Researcher: The target is a galectin from Unidentata: MDPVLGSALIDPWTRFHAKPMNGLVATDFVLMHGDTVQVKGRISPDAKDFVVHLGRDRDNLILHFNARFDYQTDENTILNTIVCNSLQDSVWGKEQRITDFPFEQGAKVQLSFIFLSAEIKVKLAEGHEFTFPNRLGLKTISYIKVEGDFRIRALKFL
The starting minibinder is: MPDKVRVLTSRGARVRQVGDALRITKDAPAPREPVEVEYVTASGESLLLTLPRRIRRITVTDLDE

Structure prediction before any mutation:
């Protein structure tokens, strides 16, 4: 019995040559209203997207922040959109989309997330900011995850 | 401690490896200055973590690719 193609079953070059996905999860800290966390790093040159999560735990996110560089539809490529949502007991809320997109693939960035009682204020760049409501009513944040096409270089709690 | 972790402040924190995570706990009393910890991520790059006085502990886990 001859396997038709060992190479057809396996494209090990694709898996072996895939770019590593960096990321981190931080827990056991406590942010209070008025506190800020900053994320610094570099967006990959061929980035498709990256994600920042903030919340109580993986199932309860005050903010899912997803920067999308290359988003395909049936008819078009939709470029450069930020998609935010909340997650409560593993149930997604209503998406909020932001089309003011001050990111470039390959660039260094600093993101600031300011935790306030009614909202998260997100600062992306000079003059580029928005807010996202505290739908869960969290009084503390104790979970952050950063993942996707983003090489994190600093995590600063202020 | 592994060579991949370096506490940069003179009144630093204890860093312990617990499974796949690094547990970072400040000494008491906490320094007035922020505590800075530098470590090498799974991708081989350095990450700088900065903790102000009011944050006494943090656990950090690198995600696999």
């Amino acid at each position: 019995m001859d396997p038709v193609l060992g190479s057809a079953l396996i494209d090990p070059w694709t898996r072996f040559h895939a770019k590593p996905m960096n990321g981190l999860v931080a827990t056991d800290f406590v942010l209070m209203h008025g506190d800020t966390v900053q994320v610094k790093g570099r967006i990959s040159p061929d980035a498709k997207d990256f994600v920042v999560h903030l919340g109580r735990d993986r199932d309860n996110l005050i903010l899912h922040f997803n920067a999308r560089f290359d988003y395909q539809t049936d008819e078009n490529t939709i470029l450069n959109t930020i998609v935010c949502n909340s997650l409560q007991d593993s149930v997604w809320g209503k998406e909020q989309r932001i089309t003011d997109f001050p990111f470039e693939q390959g660039a260094k960035v600093q993101l600031s997330f300011i935790f306030l009682s009614a909202e998260i204020k997100v600062k992306l760049a000079e003059g580029h900011e928005f807010t996202f409501p505290n739908r869960l009513g969290l009084k503390t944040i104790s979970y952050i995850k950063v993942e996707g096409d983003f090489r994190i270089r600093a995590l600063k709690f202020l | 401690m592994p060579d991949k972790v370096r506490v940069l402040t003179s009144r630093g924190a204890r860093v312990r490896q617990v499974g796949d995570a690094l547990r970072i706990t400040k000494d008491a009393p906490a320094p007035r200055e922020p505590v800075e910890v530098e470590y090498v991520t799974a991708s081989g790059e350095s990450l700088l973590l900065t903790l102000p006085r009011r944050i006494r502990r943090i656990t950090v886990t690198d995600l696999d690719e």

Modeller: All structures and binding effects here are model predictions, so experiments might show something different.

Researcher: The first candidate is S46L+I58M+D62A. Binder Ile58 rests against target Ala26, Phe29 and Phe157, while Ser46 and Asp62 only graze the target.

Modeller: It is predicted to impair binding severely. Met58 keeps the same neighbours, but binder Leu51 and Arg54 lose packing. Flexible methionine may fit less snugly than branched isoleucine, though the contacts leave so large a drop unexplained.

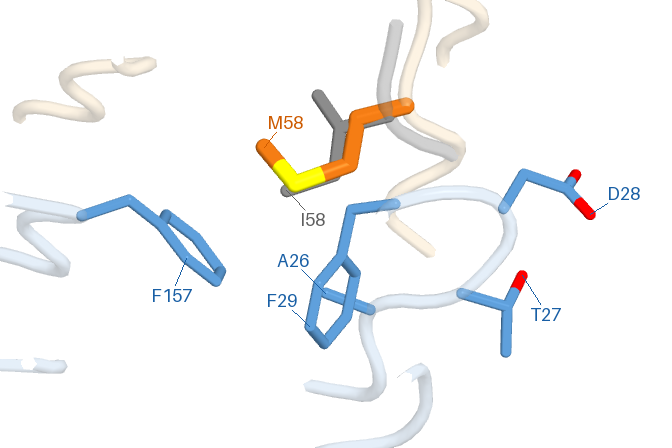
I58M is shown with target Ala26, Phe29 and Phe157, with the old side chain gray, the new one orange and target residues blue. Only one of the repeated predictions is pictured each time, with dashes for its possible hydrogen bonds; some don't hold up in repeat predictions, and the text doesn't count them.

Researcher: What about E45V+T61E+L63A? Binder Glu45 forms a salt bridge with target Arg151, Thr61 bonds to target Val25 through its backbone, and Leu63 covers target Gly23, Leu24, Val25 and Lys145.

Modeller: This comes out behind in the prediction. Val45 trades the salt bridge for contact with target Met21, and Ala63 no longer reaches Val25 or Lys145. Backbone bonds survive, so lost side-chain contacts probably matter.

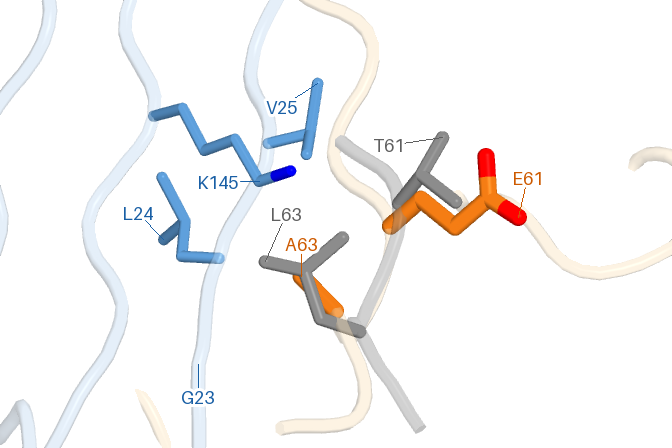
L63A and T61E are overlaid on the old binder beside target Gly23, Leu24, Val25 and Lys145.

Researcher: Next is R23P+R57S+D64S. Binder Arg57 leans on target Asp28, Arg23 brushes it, and Asp64 has no steady partner.

Modeller: The mutations are expected to hurt badly. Ser57 and Ser64 hydrogen-bond to the target backbone at Asp28 and Asn22, but several packing contacts disappear. Proline may disrupt its binder strand, and both arginines near the acidic Asp28 are gone.

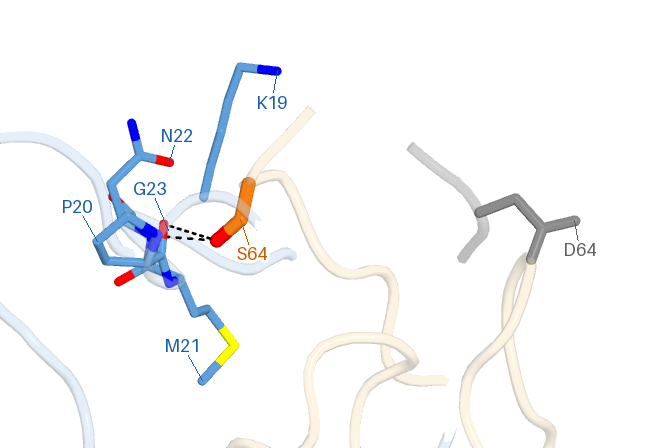
D64S is overlaid on the old binder beside target Lys19 through Gly23.

Researcher: And L48W+P52I+T61V? Binder Leu48 pairs with the target backbone at Arg153 and Leu155, Thr61 does so at Val25, and Pro52 touches target Phe157 and Leu158.

Modeller: They are predicted to destabilize the complex. Those contacts persist and Trp48 adds target Ala154, while binder Arg54 loses packing against target Asp35. No clear cause emerges.

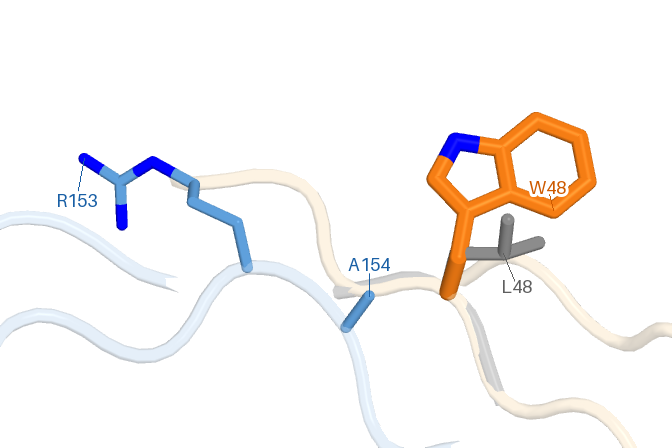
L48W is shown with target Arg153 and Ala154.

Researcher: How does R54S+L63K+D64G fare? Binder Arg54 makes a salt bridge with target Asp35, Leu63 covers the patch around target Val25, and Asp64 is free.

Modeller: It is predicted to impair binding. The salt bridge goes, and Lys63 retains only its backbone bond to target Gly23. A positive charge probably suits this largely nonpolar patch poorly, especially beside target Lys145.

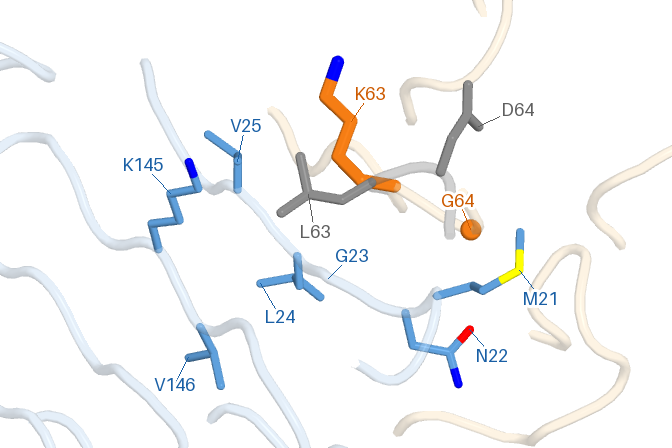
L63K and D64G are shown with target Gly23, Leu24, Val25 and Lys145.

Researcher: Consider Y39F+E45D+L49V. Binder Tyr39 has no steady contact, Glu45 pairs with target Arg151, and Leu49 sits on target Leu155 and Phe157.

Modeller: The prediction puts it behind. Asp45 bridges to both target Arg151 and Arg153, but the binder shifts and Val49 hardly reaches Leu155. The extra charge pairing apparently cannot make up for lost hydrophobic packing.

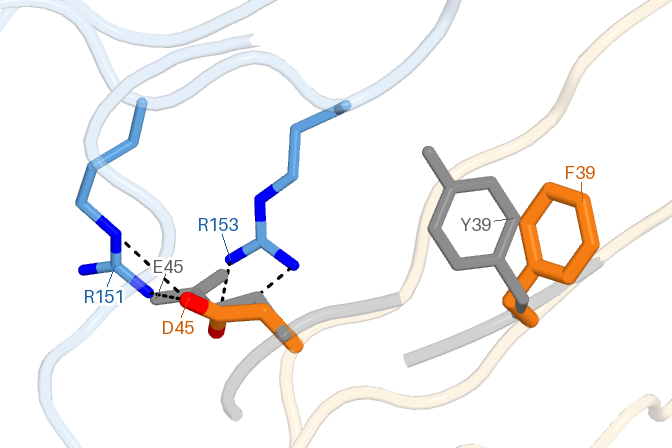
E45D and Y39F are overlaid on the old binder beside target Arg151 and Arg153.

Researcher: What of T50V+P52G+D62S? Binder Thr50 pairs with the target backbone at Leu155 and Phe157 and touches Lys156. Pro52 lies on target Phe157 and Leu158, and Asp62 skims target Gly23.

Modeller: This is predicted to improve binding and becomes the baseline. Val50 preserves the threonine's contacts, and Gly52 gains a backbone hydrogen bond to Phe157. Unlike proline, glycine has an amide hydrogen and bends easily, which may extend the strand pairing, although no mutation is tested alone.

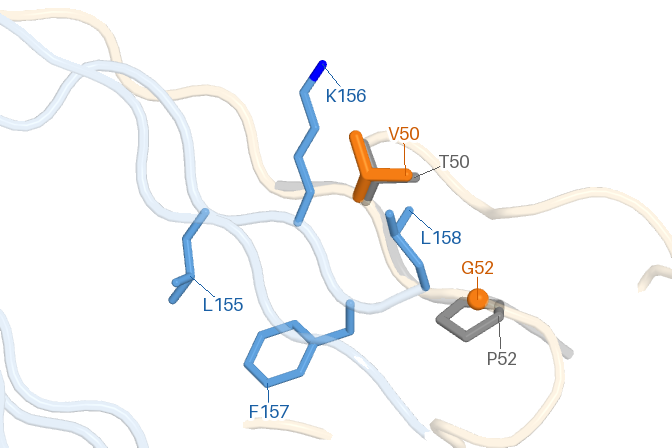
T50V and P52G are shown with target Leu155 through Leu158.

Researcher: On that baseline comes S10A+E45R+S46R. Binder Glu45 now pairs with target Arg151 and Arg153, Ser46 hydrogen-bonds to Arg153, and Ser10 has no steady contact.

Modeller: It comes out ahead in the prediction, so these mutations carry forward too. Arg45 lies along target Lys19, Pro20 and Met21, bonding to the Pro20 backbone. Arg46 bonds to the target backbone at Arg15 and Lys19, despite Arg15's like charge. Binder Tyr39, Val40 and Gly44 also engage target Met21, Ala18 and Lys19, respectively. Gripping this loop seems to outweigh the lost salt bridges.

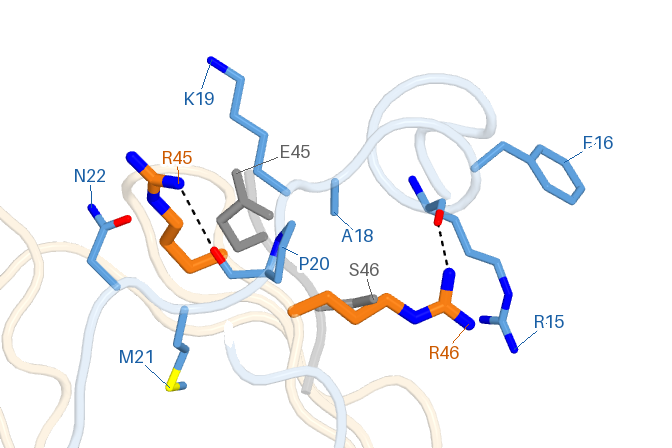
E45R and S46R are overlaid on the old binder beside target Arg15 and Ala18 through Met21.

Researcher: Now R6K+L47Q+L49E. Binder Leu47 nestles against target Met21, Leu24 and Ala154, Leu49 touches target Leu155, and Arg6 grazes target Thr14.

Modeller: These are predicted to be highly damaging. Both positions that held leucine lose their packing, the binder shifts, and its hold on the target's Lys19 loop slips. Polar side chains are probably costly against this hydrophobic surface.

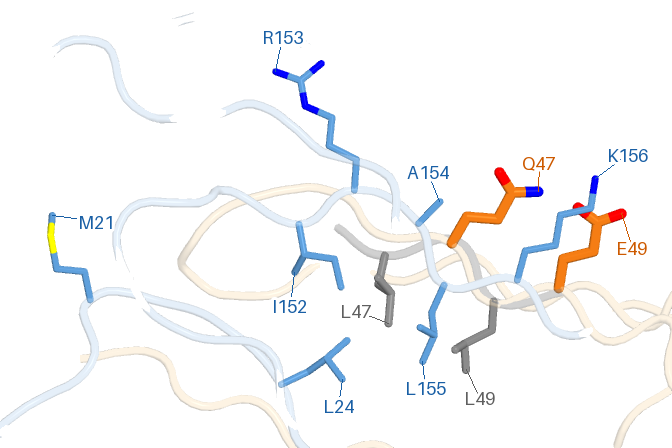
L47Q and L49E are shown with target Met21, Leu24, Ala154 and Leu155.

Researcher: What happens with R54M+I55Y+T59I? Binder Arg54 pairs with target Asp35, Ile55 touches target Phe157, and Thr59 hydrogen-bonds to target Thr27 and Asp28.

Modeller: That combination is expected to hurt. Tyr55 adds target Val30 and Leu31, but the hydrogen bond to Asp28, the salt bridge to Asp35 and some loop contacts vanish. These target aspartates likely prefer polar partners.

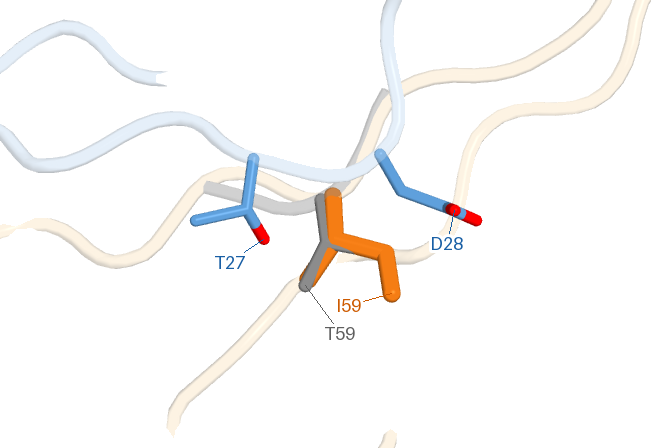
T59I is shown with target Thr27 and Asp28.

Researcher: And R6Q+Y39F+V60L? Binder Tyr39 rests on target Met21, Val60 rests on target Leu24, and Arg6 is peripheral.

Modeller: The candidate is predicted to destabilize the complex. Leu60 also reaches target Ala26, but Phe39 leaves Met21 and the Lys19 loop loosens. The added bulk or the missing hydroxyl could be responsible.

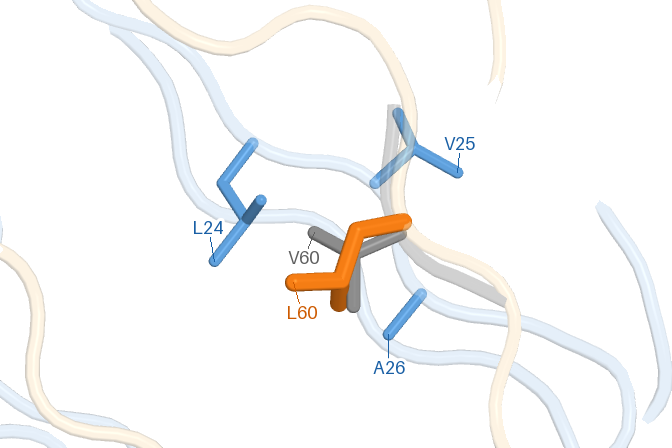
V60L is shown with target Leu24, Val25 and Ala26.

Researcher: Take V50T+I55D+L63R. Binder Val50 touches target Lys156, Ile55 meets target Phe157, and Leu63 covers the patch around target Val25.

Modeller: It falls behind in the prediction. Thr50 keeps the same contacts, but Asp55 leaves Phe157 for target Phe29 and Val30, and the binder shifts. Arg63 loses its packing, as lysine does, suggesting again that charge is unwelcome there.

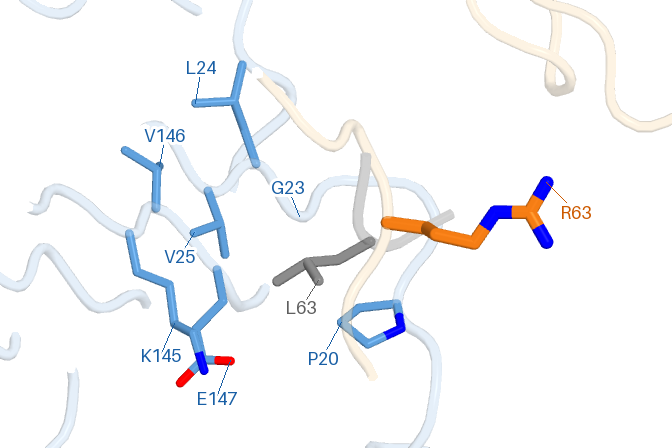
L63R is shown with target Gly23, Leu24, Val25 and Lys145.

Researcher: What about R45L+I58R+T61F? Binder Arg45 holds the target's Lys19 loop, Ile58 sits among target Ala26, Phe29 and Phe157, and Thr61 pairs with target Val25.

Modeller: Binding is predicted to be greatly impaired. The binder shifts, Leu45 moves to target Ile152, and Arg58 abandons the hydrophobic cluster. Phe61 meets Ala26 and Phe157 instead, losing its backbone bond. Burying a charge at 58 is probably too costly.

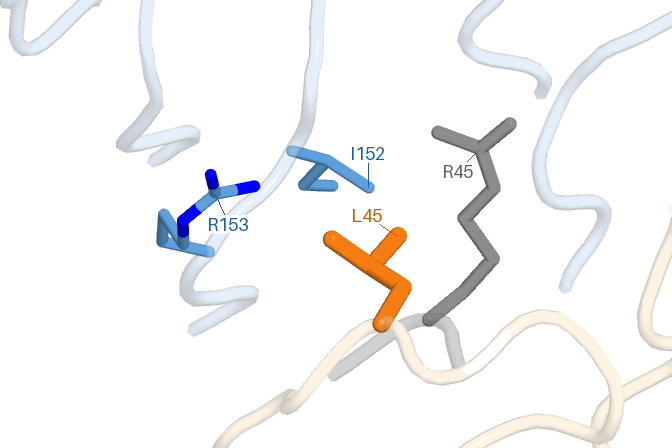
R45L is overlaid on the old binder beside target Ile152 and Arg153.

Researcher: Then R6E+R46E+L48E. Binder Arg46 bonds to the target's Arg15 backbone, Leu48 touches target Ala154, and Arg6 brushes target Thr14.

Modeller: These are expected to hurt. Glu6 gains a salt bridge with Arg15 and Glu48 keeps its contacts, but Glu46 loses the bond to Arg15, and binder Val40 leaves target Ala18. Matching the target's positive charge appears insufficient.

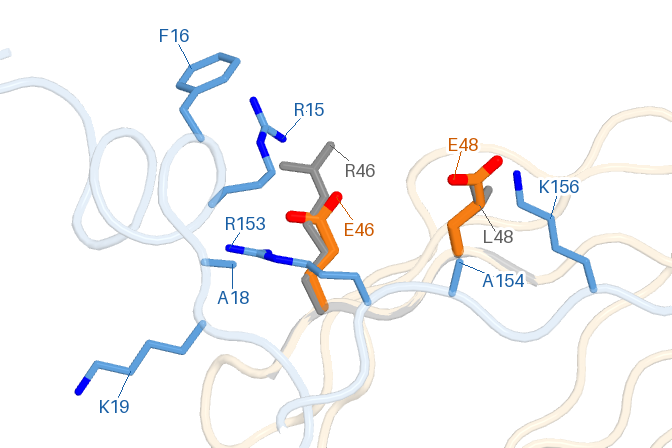
R46E and L48E are shown with target Arg15, Ala18, Lys19 and Ala154.

Researcher: How about R57E+I58H+S62I? Binder Arg57 skims target Asp28 and Phe29, Ile58 fills the hydrophobic cluster, and Ser62 touches target Met21.

Modeller: The prediction leaves it far behind. His58 loses target Ala26, Ile62 turns to target Leu24, and the grip on the Lys19 loop weakens. Histidine may be too polar for the cluster, and Glu57 may repel Asp28.

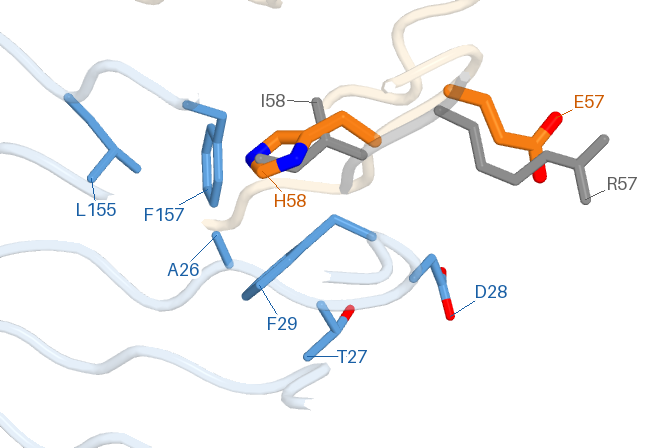
I58H and R57E are shown with target Ala26, Asp28, Phe29 and Phe157.

Researcher: And Y39E+L47F+I55K? Binder Tyr39 and Leu47 both contact target Met21, Leu47 also meets target Leu24 and Ala154, and Ile55 lies on target Phe157.

Modeller: This is predicted to be severely damaging. No reliable bound arrangement emerges, so the new contacts are unknown. Charges at packing positions and crowding at 47 are plausible causes.

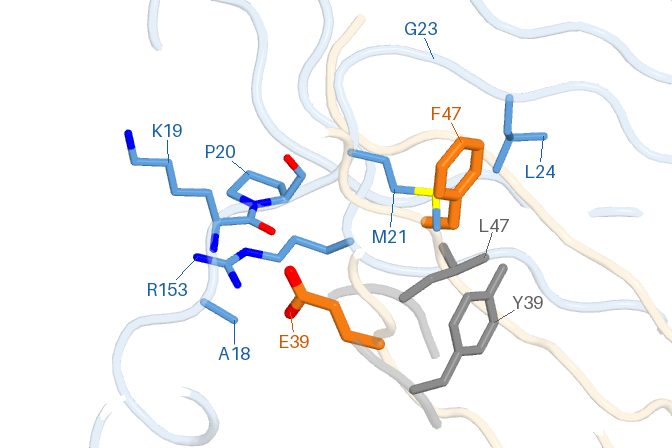
L47F and Y39E are laid onto the baseline's pose beside target Met21 and Leu24.

Researcher: Next is I55L+L63I+D64T. Binder Ile55 touches target Phe157, Leu63 covers its usual patch, and Asp64 hydrogen-bonds to target Asn22.

Modeller: It is predicted to impair binding. Leu55 adds target Phe29 and Ile63 keeps the leucine's neighbours, but Thr64 loses the Asn22 bond and contacts with target Ala18 and Lys19 fade. A looser loop may be the reason.

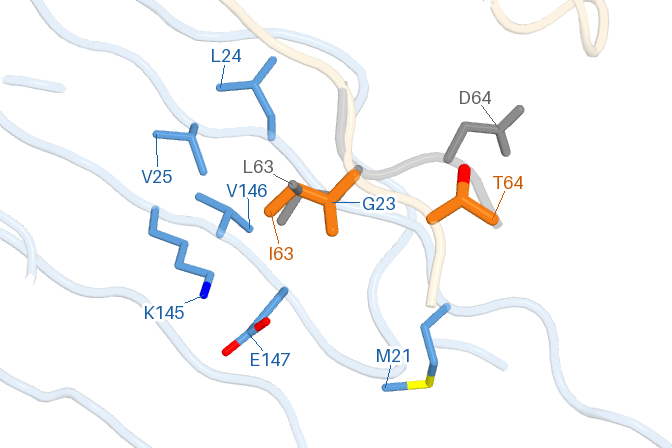
L63I and D64T are shown with target Met21, Gly23, Leu24, Val25 and Lys145.

Researcher: What about R46Y+R54H+T59N? Binder Arg46 engages target Arg15, Ala18 and Lys19, Arg54 pairs with target Asp35, and Thr59 hydrogen-bonds to target Asp28.

Modeller: These are predicted to be tolerated, with little change, and the baseline stays. Tyr46 packs against target Arg15, Ala18 and Arg153, binder Glu38 gains a salt bridge with Arg15, and His54 and Asn59 hydrogen-bond to their aspartates. The replacements seem to do equivalent jobs.

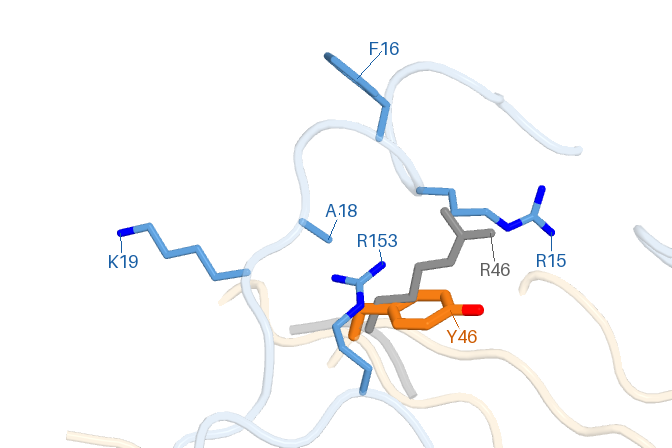
R46Y is shown with target Arg15, Ala18, Lys19 and Arg153.

Researcher: Which design is best overall?

Modeller: The one carrying S10A+E45R+S46R+T50V+P52G+D62S, which comes out far ahead of the start in the prediction: MPDKVRVLTARGARVRQVGDALRITKDAPAPREPVEVEYVTASGRRLLLVLGRRIRRITVTSLDE

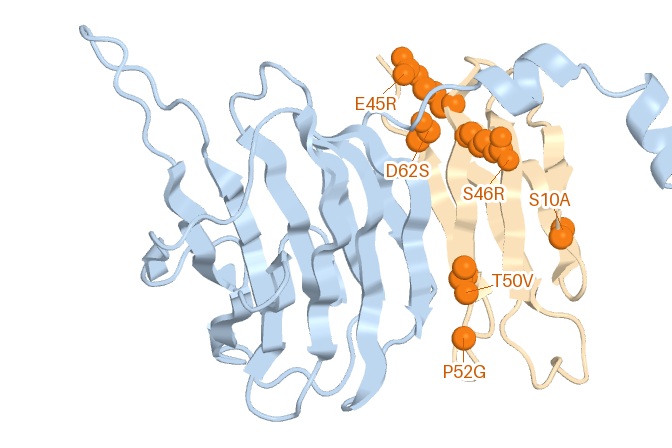
The final complex shows the target in pale blue, the binder in pale orange and the mutated side chains as orange spheres.

Researcher: What does this target want from a binder?

Modeller: The predictions favor two binder strands pairing with the target backbone: residues 48 to 52 along target Arg153 to Phe157, and 59 to 63 along target Gly23 to Thr27. They favor aliphatic side chains at binder 47, 49, 55, 58, 60 and 63, glycine at 52, and hydrogen-bonding groups at 54 and 59 facing the target's aspartates. Binder Tyr39, Arg45 and arginine or tyrosine at 46 suit the target's Lys19 loop. Since mutations come in groups, individual roles remain inferences, but the predictions argue against polar or charged residues at the aliphatic positions, shortening Leu49 or Leu63, and gaining a contact at the expense of that loop.